# Shaping a minibinder against a Streptomyces SMI1/KNR4 family protein

The surface covered by the binder, on an SMI1/KNR4 family protein from Streptomyces, centered on an exposed strand flanked by hydrophobic and charged side chains. The 94-residue starting design paired its second strand with that edge, laying its first strand on one side and its first helix on the other.

Target sequence: MRRVISELMARRINEYLADPSGASAIPRIYPPASQQEISQLEATAGQLLDSYYREFLSVTDGMDGFYLSHCVLGCRNRSGGRGAGVLQFRDGTREDGTPADVGLPDDVMLFPVSVNRDVSQAIFMIDCPDVLPERIW

Starting binder: GRFDDKVFRARFIMAIRFRSDDGDRYLPIRFVAEISDEDELEDFLDQIERIMDNIEDLYKLLFGEPDPDSLKRLRKKAKKLIRELREKFREVFR

Here is the predicted structure of the unmutated complex.
Amino acid sequence: MRRVISELMARRINEYLADPSGASAIPRIYPPASQQEISQLEATAGQLLDSYYREFLSVTDGMDGFYLSHCVLGCRNRSGGRGAGVLQFRDGTREDGTPADVGLPDDVMLFPVSVNRDVSQAIFMIDCPDVLPERIW
Amino acid sequence: GRFDDKVFRARFIMAIRFRSDDGDRYLPIRFVAEISDEDELEDFLDQIERIMDNIEDLYKLLFGEPDPDSLKRLRKKAKKLIRELREKFREVFR
Repeated sequence: MRRVISELMARRINEYLADPSGASAIPRIYPPASQQEISQLEATAGQLLDSYYREFLSVTDGMDGFYLSHCVLGCRNRSGGRGAGVLQFRDGTREDGTPADVGLPDDVMLFPVSVNRDVSQAIFMIDCPDVLPERIW
Repeated sequence: GRFDDKVFRARFIMAIRFRSDDGDRYLPIRFVAEISDEDELEDFLDQIERIMDNIEDLYKLLFGEPDPDSLKRLRKKAKKLIRELREKFREVFR
């Protein structure tokens, strides 16, 4: 995990320094999440986190500048700002019927893992072993 | 004057399925934008292409090494959706 993070951060830092426009967020890592913080996140998510995501969180609690203005959400960066705002974006995603449009149950638990600066884009995680296949709209 | 009446609300929606030892993993993706001209459309489509190029990196952080065939299928489907979105925009702004 540390090597994956290091290689990604190096690429994003180089891209940020080569582009003075300010479109990208400054790449940043954070102090690791504790096991207690990770367990609390699992409770809030209503699902177990994958072992790789748990390992990621144990190295850095989230990541800024993952891609342009997107961040990868951790444990501590969900309580304010875009980390809190993504929950309303999630609720709008569910109300728009997006789960059904992509073949997921209407009551699926959407767990945000990435969000951009203005909360117009989000990537979610689910744990839904019987659900089939990717669908496009 | 007022120029702001014509807005195209674009939604890009996809769920990416990856196989793992514990079953299938899904990454639902939702991008939303209000688009008022062709420059904003191309910026939105470029953001979709860029996130598709970087989805492998996100997957590695969250779930480990992804299935290469799934990534190829995803890119192909994303290109189709981008083409369809351009067509819908041109219909609205004819």

All structures were computed, and each outcome reflects a prediction model's rating of the interface rather than a measurement. Each step mutated the baseline, the best design so far. Mutated residues below belong to the binder, and the partners they touched belong to the target.

## The paired strand and neighboring helix

Step 1 combined R25D, F31Y and L58A. Arg25 had grazed target Asp50, Phe31 had rested on Gln121, and Leu58 had nestled among Phe66, Val72 and Ile123. The variant was a poorer predicted binder and was dropped. It could not be placed reliably, so lost hydrophobic packing at position 58 was only a possible cause.

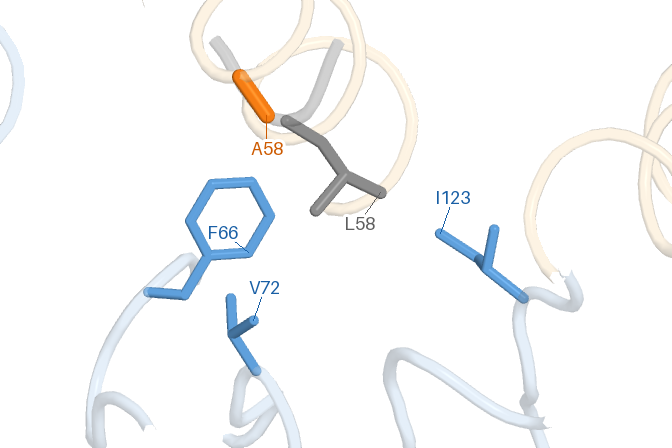
L58A overlaid on the earlier pose, with the old side chain gray, the new one orange, and target Phe66, Val72 and Ile123 blue. The close-ups each come from a single predicted structure, whose polar contacts are dashed; the text goes by what most predictions agree on, which may be fewer bonds.

Step 2 introduced I13P, R30V and Q47E. Ile13 had touched target Thr98, Arg30 had engaged Phe89, Thr93, Asp96 and Ala122, and Gln47 had hydrogen-bonded to Gln121. A far better predicted binder resulted and became the baseline. The pose shifted: Val30 paired with the backbone of target Phe124, Pro13 met Val102, Ile136 and Trp137, and Glu47 bonded to Tyr67. Valine's preference for strands may have helped, though no mutation was tested alone.

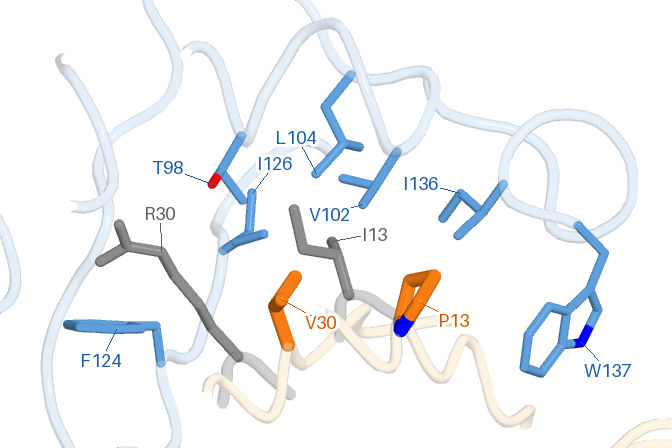
R30V and I13P, with the old binder overlaid on the new pose, near target Val102, Phe124, Ile126 and Trp137.

Step 3 tried F44D and L62I in the first helix. Phe44 had skimmed target Gln121, while Leu62 had contacted Tyr53, Phe56, Val72 and Val113. This poorer predicted binder was discarded. Asp44 found no lasting partner, and Ile62 lost Phe56 and Val72, suggesting that branching near the backbone fitted this pocket less well.

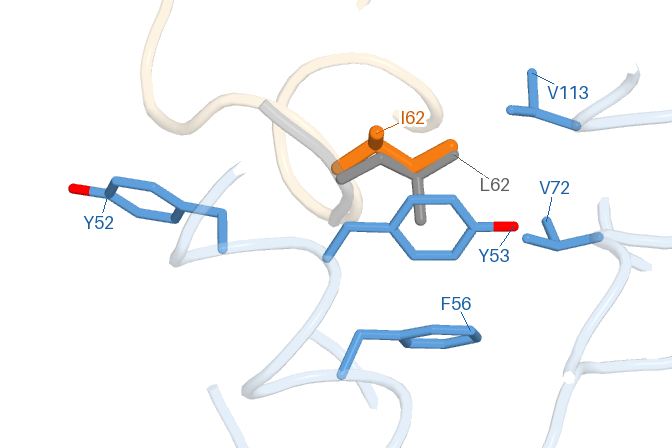
L62I among target Tyr53, Phe56, Val72 and Val113.

Step 4 made P28L and V32T in the second strand, where Pro28 had paired with target Ile126 and Val32 with Ala122. The design was a better predicted binder, and both were kept. The strand slid back to its original register, with Leu28 pairing with target Phe124 and Thr32 with Ser120. Leucine's backbone NH, which proline lacks, and threonine's extra hydrogen bond plausibly secured the pairing.

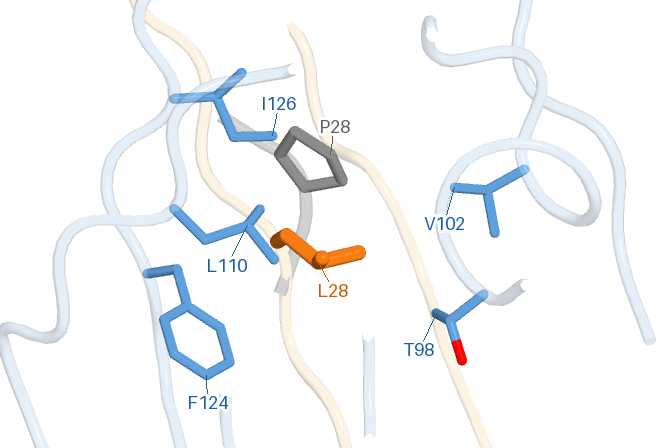
P28L, with the old binder overlaid on the new pose, near target Leu110, Phe124 and Ile126.

## Side chains on both flanks of the strand

Step 5 paired L58F with L61F. Leu58 had touched target Phe66, Val72 and Ile123, and Leu61 had touched Phe56 and Phe66. Predicted binding was essentially unchanged, so the baseline stayed. Phe58 lay against Phe66 and Tyr67 while Phe61 turned to Val4, apparently trading one set of hydrophobic contacts for another.

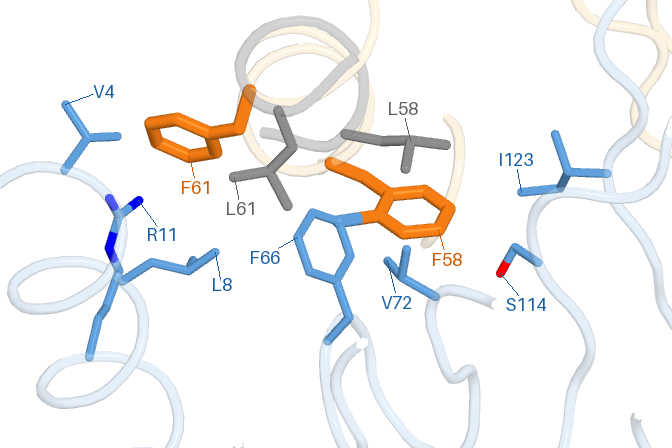
L61F and L58F near target Val4, Phe66, Val72 and Ile123.

Step 6 tested L28F and E47K. Leu28 had leaned on target Phe124, and Glu47 had hydrogen-bonded to Gln121. The result, a comparable predicted binder, was not kept. Phe28 reached a broad patch including Val102, Leu104 and Leu110, but Lys47 lost the hydrogen bond, perhaps offsetting that gain.

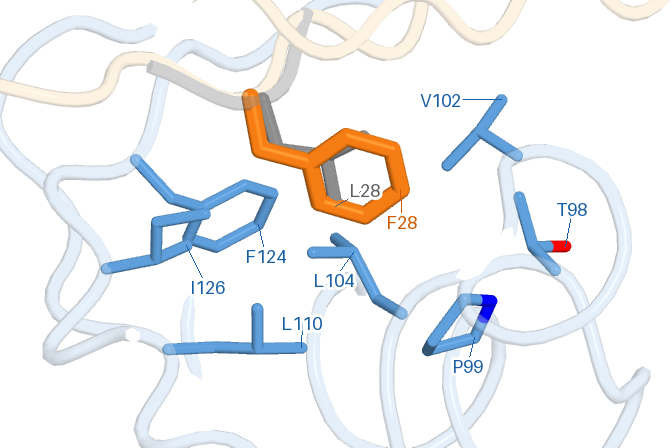
L28F near target Val102, Leu104, Leu110 and Phe124.

Step 7 brought F31L and E84L. Phe31 had lain against target Gln121, while Glu84, in the second helix, had no regular partner. The pair gave a poorer predicted binder and was dropped. Leu31 still touched Gln121 and Leu84 grazed Ile136, so the contacts did not explain the decline.

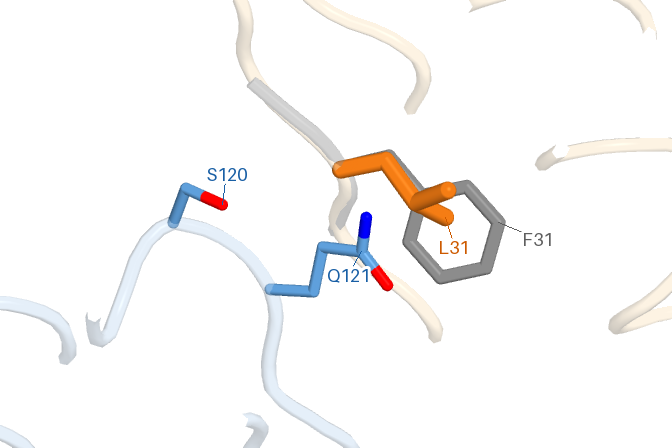
F31L beside target Ser120 and Gln121.

Step 8 combined R25L and E84A. Arg25 had formed a salt bridge with target Asp50, whereas Glu84 had been unengaged. Predicted binding held level, and neither was retained. Leu25 settled on Met125 and Ala84 remained free, so hydrophobic contact may have compensated for the lost charge pair.

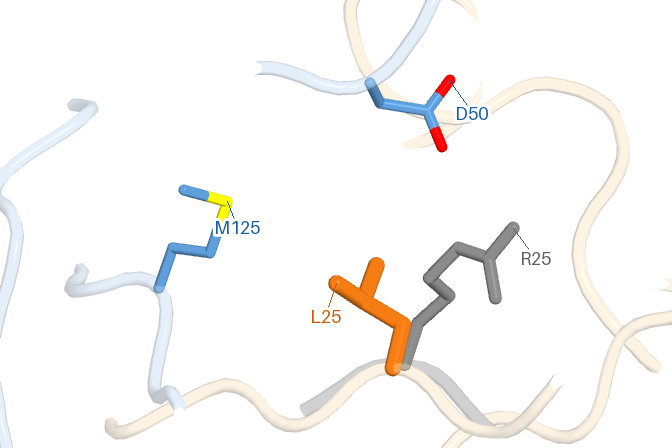
R25L near target Asp50 and Met125.

Step 9 applied R25H, F31I and L81A. Arg25 had paired with target Asp50, Phe31 had touched Gln121, and Leu81 had lacked a stable contact. A similar predicted binder emerged, leaving the baseline in place. His25 only brushed Asp50, Ile31 kept Gln121, and Ala81 met Trp137, possibly a balance of small effects.

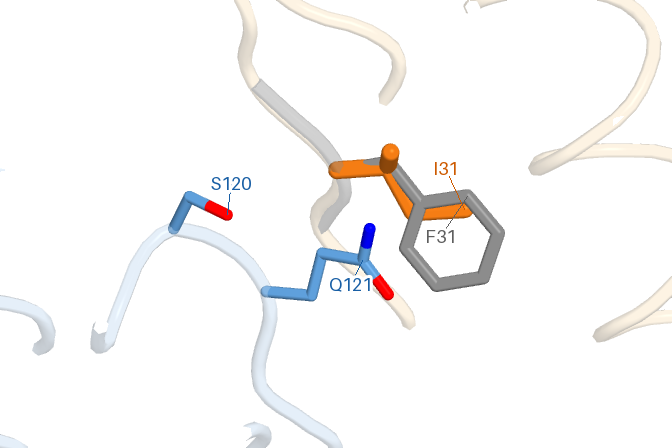
F31I beside target Ser120 and Gln121.

## The helix face and the target's C-terminal end

Step 10 made R50D and L62V. Arg50 had rested on target Tyr67, and Leu62 on Tyr53 and Val113. The variant was a poorer predicted binder and was set aside. Both replacements kept those partners, leaving the cause unclear, although valine shares the branching of the isoleucine tried earlier.

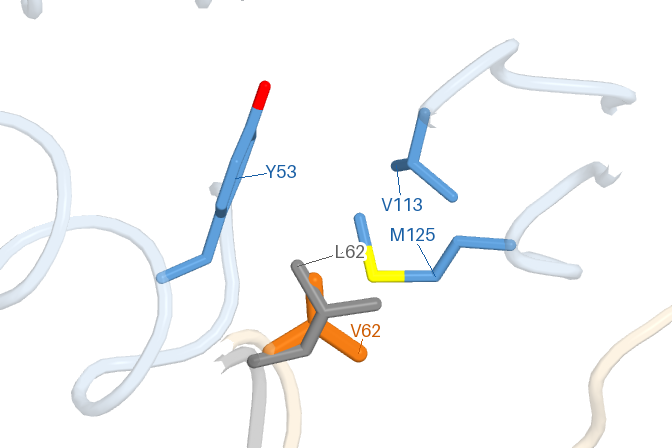
L62V near target Tyr53, Val113 and Met125.

Step 11 introduced I16M, L58F and L74I. Only Leu58 had made persistent contacts, with target Phe66, Val72 and Ile123. This was a better predicted binder, and all three were carried forward. Phe58 added Val113 and Ser114, while Met16 and Ile74 grazed Trp137. The ring may have filled the pocket more fully with binder Leu61 left intact, but its contribution was not isolated.

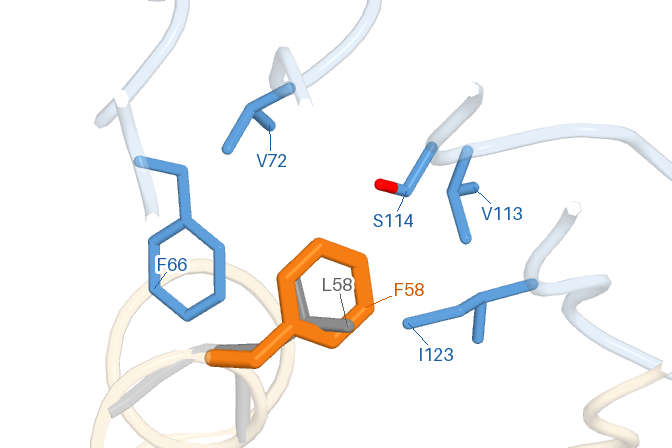
L58F among target Phe66, Val72, Val113, Ser114 and Ile123.

Step 12 tried M14Y, L28F and R50E. Met14 had skimmed target Val102 and Trp137, Leu28 had touched Phe124 and Ile126, and Arg50 had bonded to Tyr67. Neither a better nor a poorer predicted binder, the variant was passed over. Tyr14 lay on Trp137, Glu50 kept Tyr67, and Phe28 again spread widely. As in step 6, binder Tyr26 lost its backbone bond to target Ile126, a possible cost of the ring at position 28.

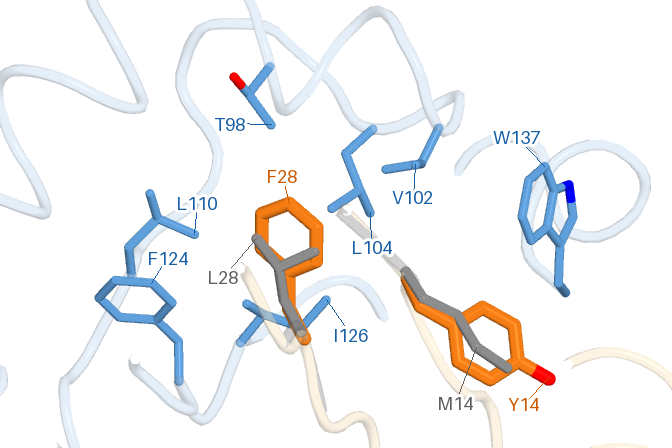
L28F and M14Y near target Val102, Phe124, Ile126 and Trp137.

Step 13 joined R25L with R73I. Arg25 had bridged to target Asp50, and Arg73 had brushed Trp137. The outcome was a far poorer predicted binder, which was discarded. Leu25 met Met125, Ile73 met Trp137, and binder Asp22 approached the like-charged target Asp50. Because R25L had been tolerated on an earlier baseline, R73I or the combination seemed the likelier cause.

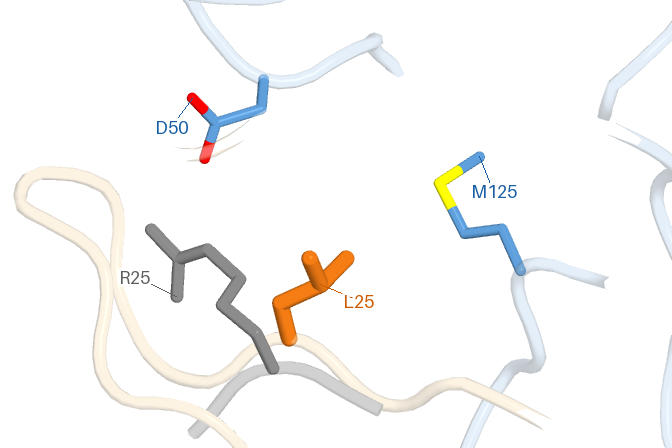
R25L beside target Asp50 and Met125.

Step 14 tested Y26L and D57N. Tyr26 had contacted target Ile126 and Ile136, and Asp57 had formed salt bridges with target Arg11 and Arg12. Predicted binding hardly moved, and the baseline stood. Leu26 kept the backbone bond to Ile126 and reached Cys128 and Leu132. Asn57 lost both bridges, suggesting they were dispensable or compensated.

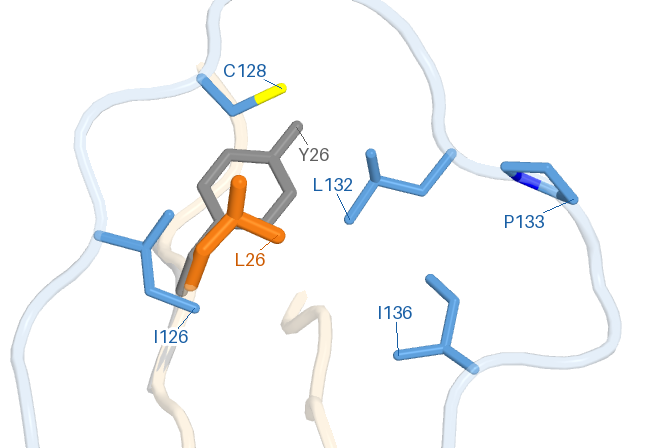
Y26L near target Ile126, Cys128, Leu132 and Ile136.

Step 15 made A15P and L81R. Ala15, in the first strand, had touched target Val102, while Leu81 had no consistent partner. Together they produced a better predicted binder, the new baseline. Pro15 added Leu104 and Trp137, and binder Arg17 gained a salt bridge to target Glu134. Arg81 stayed unengaged, so packing by the proline ring was a plausible but unproven explanation.

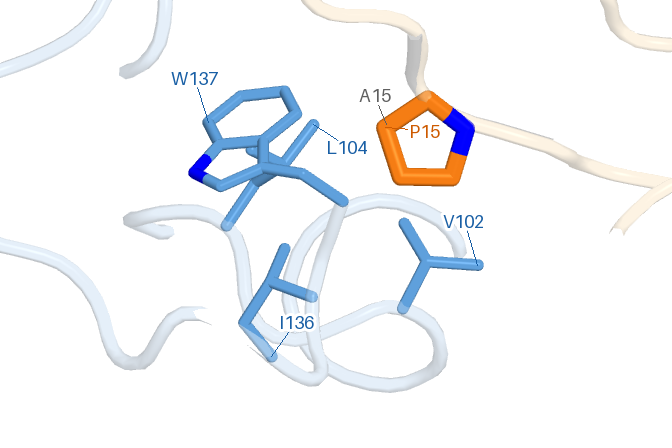
A15P near target Val102, Leu104 and Trp137.

## The hydrophobic core of the interface and its polar rim

Step 16 combined F31I with the reversal F58L. Phe31 had touched target His70 and Gln121, and Phe58 had occupied the pocket around Phe66 and Val113. This roughly equivalent predicted binder was not adopted. Ile31 kept only Gln121, and Leu58 gave up Val113 and Ser114, implying that the ring's extra reach was not essential.

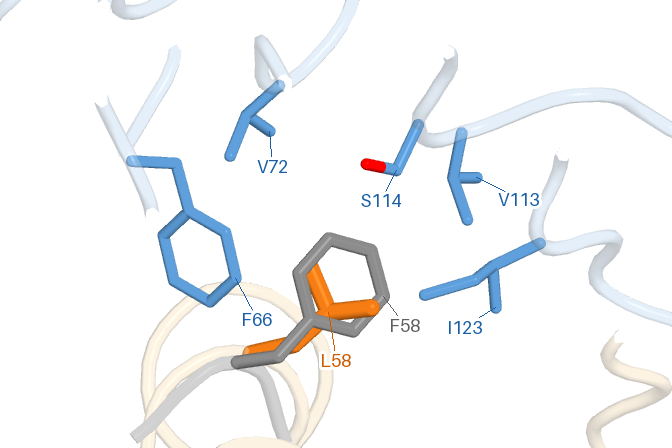
F58L among target Phe66, Val72, Val113, Ser114 and Ile123.

Step 17 introduced P13Q, D57E and L61V. Pro13 had touched target Thr98 and Val102, Asp57 had bridged to Arg11 and Arg12, and Leu61 had contacted Leu8, Phe56, Met63 and Phe66. Predicted binding was much the same, and the baseline remained. Gln13 hydrogen-bonded to Thr98, Glu57 preserved both bridges, and Val61 kept only the phenylalanines, so gains and losses may have canceled.

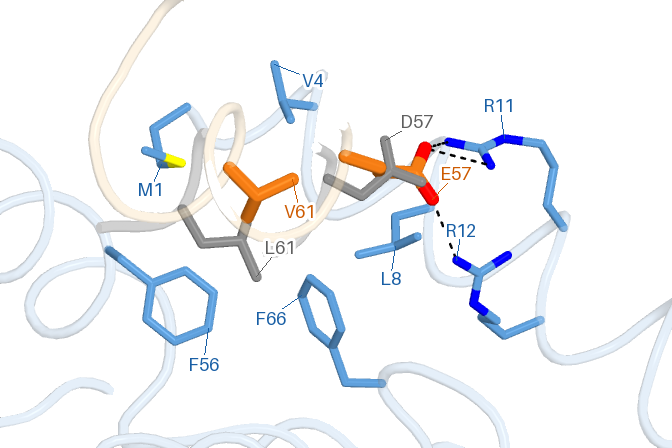
L61V and D57E near target Leu8, Arg11, Arg12, Phe56 and Phe66.

Step 18 applied Y26Q, I29W and E47D. Tyr26 had lain against target Ile126, Cys128 and Trp137, Ile29 against Ile123, and Glu47 had bonded to Gln121. A far poorer predicted binder resulted and was rejected. Gln26 lost Trp137, the shorter Asp47 scarcely reached Gln121, and binder Leu28 lost its packing against target Phe124 and Ile126. Trp29 still touched Ile123, but its bulk may have disturbed the strand.

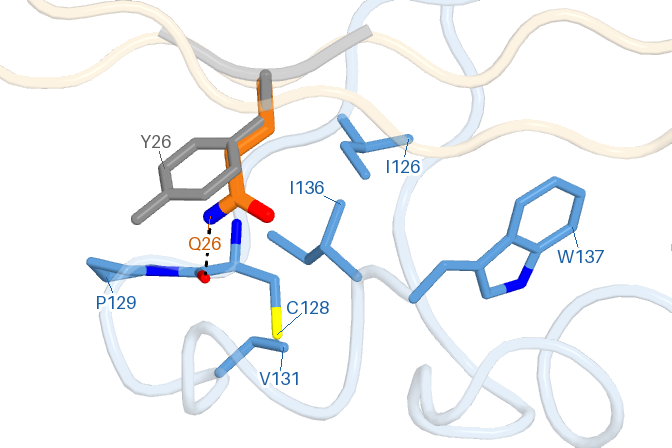
Y26Q near target Ile126, Cys128 and Trp137.

## The interface as a whole

The best design came from step 15 and was a far better predicted binder than the start, with a confidently modeled interface. It carried I13P, A15P, I16M, P28L, R30V, V32T, Q47E, L58F, L74I and L81R.

Final binder: GRFDDKVFRARFPMPMRFRSDDGDRYLLIVFTAEISDEDELEDFLDEIERIMDNIEDFYKLLFGEPDPDSLKRIRKKAKKRIRELREKFREVFR

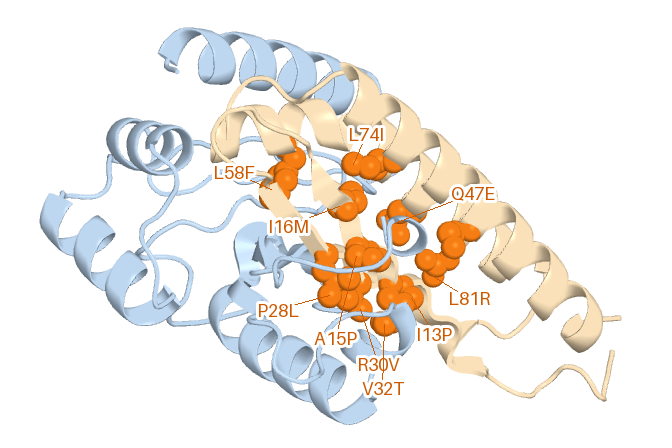
The final complex, with the target pale blue, the binder pale orange, and side chains that differ from the start as orange spheres.

The predictions favored a binder strand whose positions 26, 28, 30 and 32 paired with target Ile126, Phe124, Ala122 and Ser120, with moderate hydrophobic side chains at 28 and 30 and threonine at 32. On one flank, compact prolines at binder positions 13 and 15 covered target Val102. On the other, the helix was best served by leucine or phenylalanine at 58, a hydrophobic residue at 61 and leucine at 62, with Glu47 reaching target Gln121.

Extra bulk at binder position 28 brought no evident gain, and the salt bridges from 25 and 57 appeared replaceable. The predictions disfavored designs with alanine at 58, isoleucine or valine at 62, leucine at 31, tryptophan at 29 or isoleucine in place of Arg73, although each of these was tested only alongside other mutations.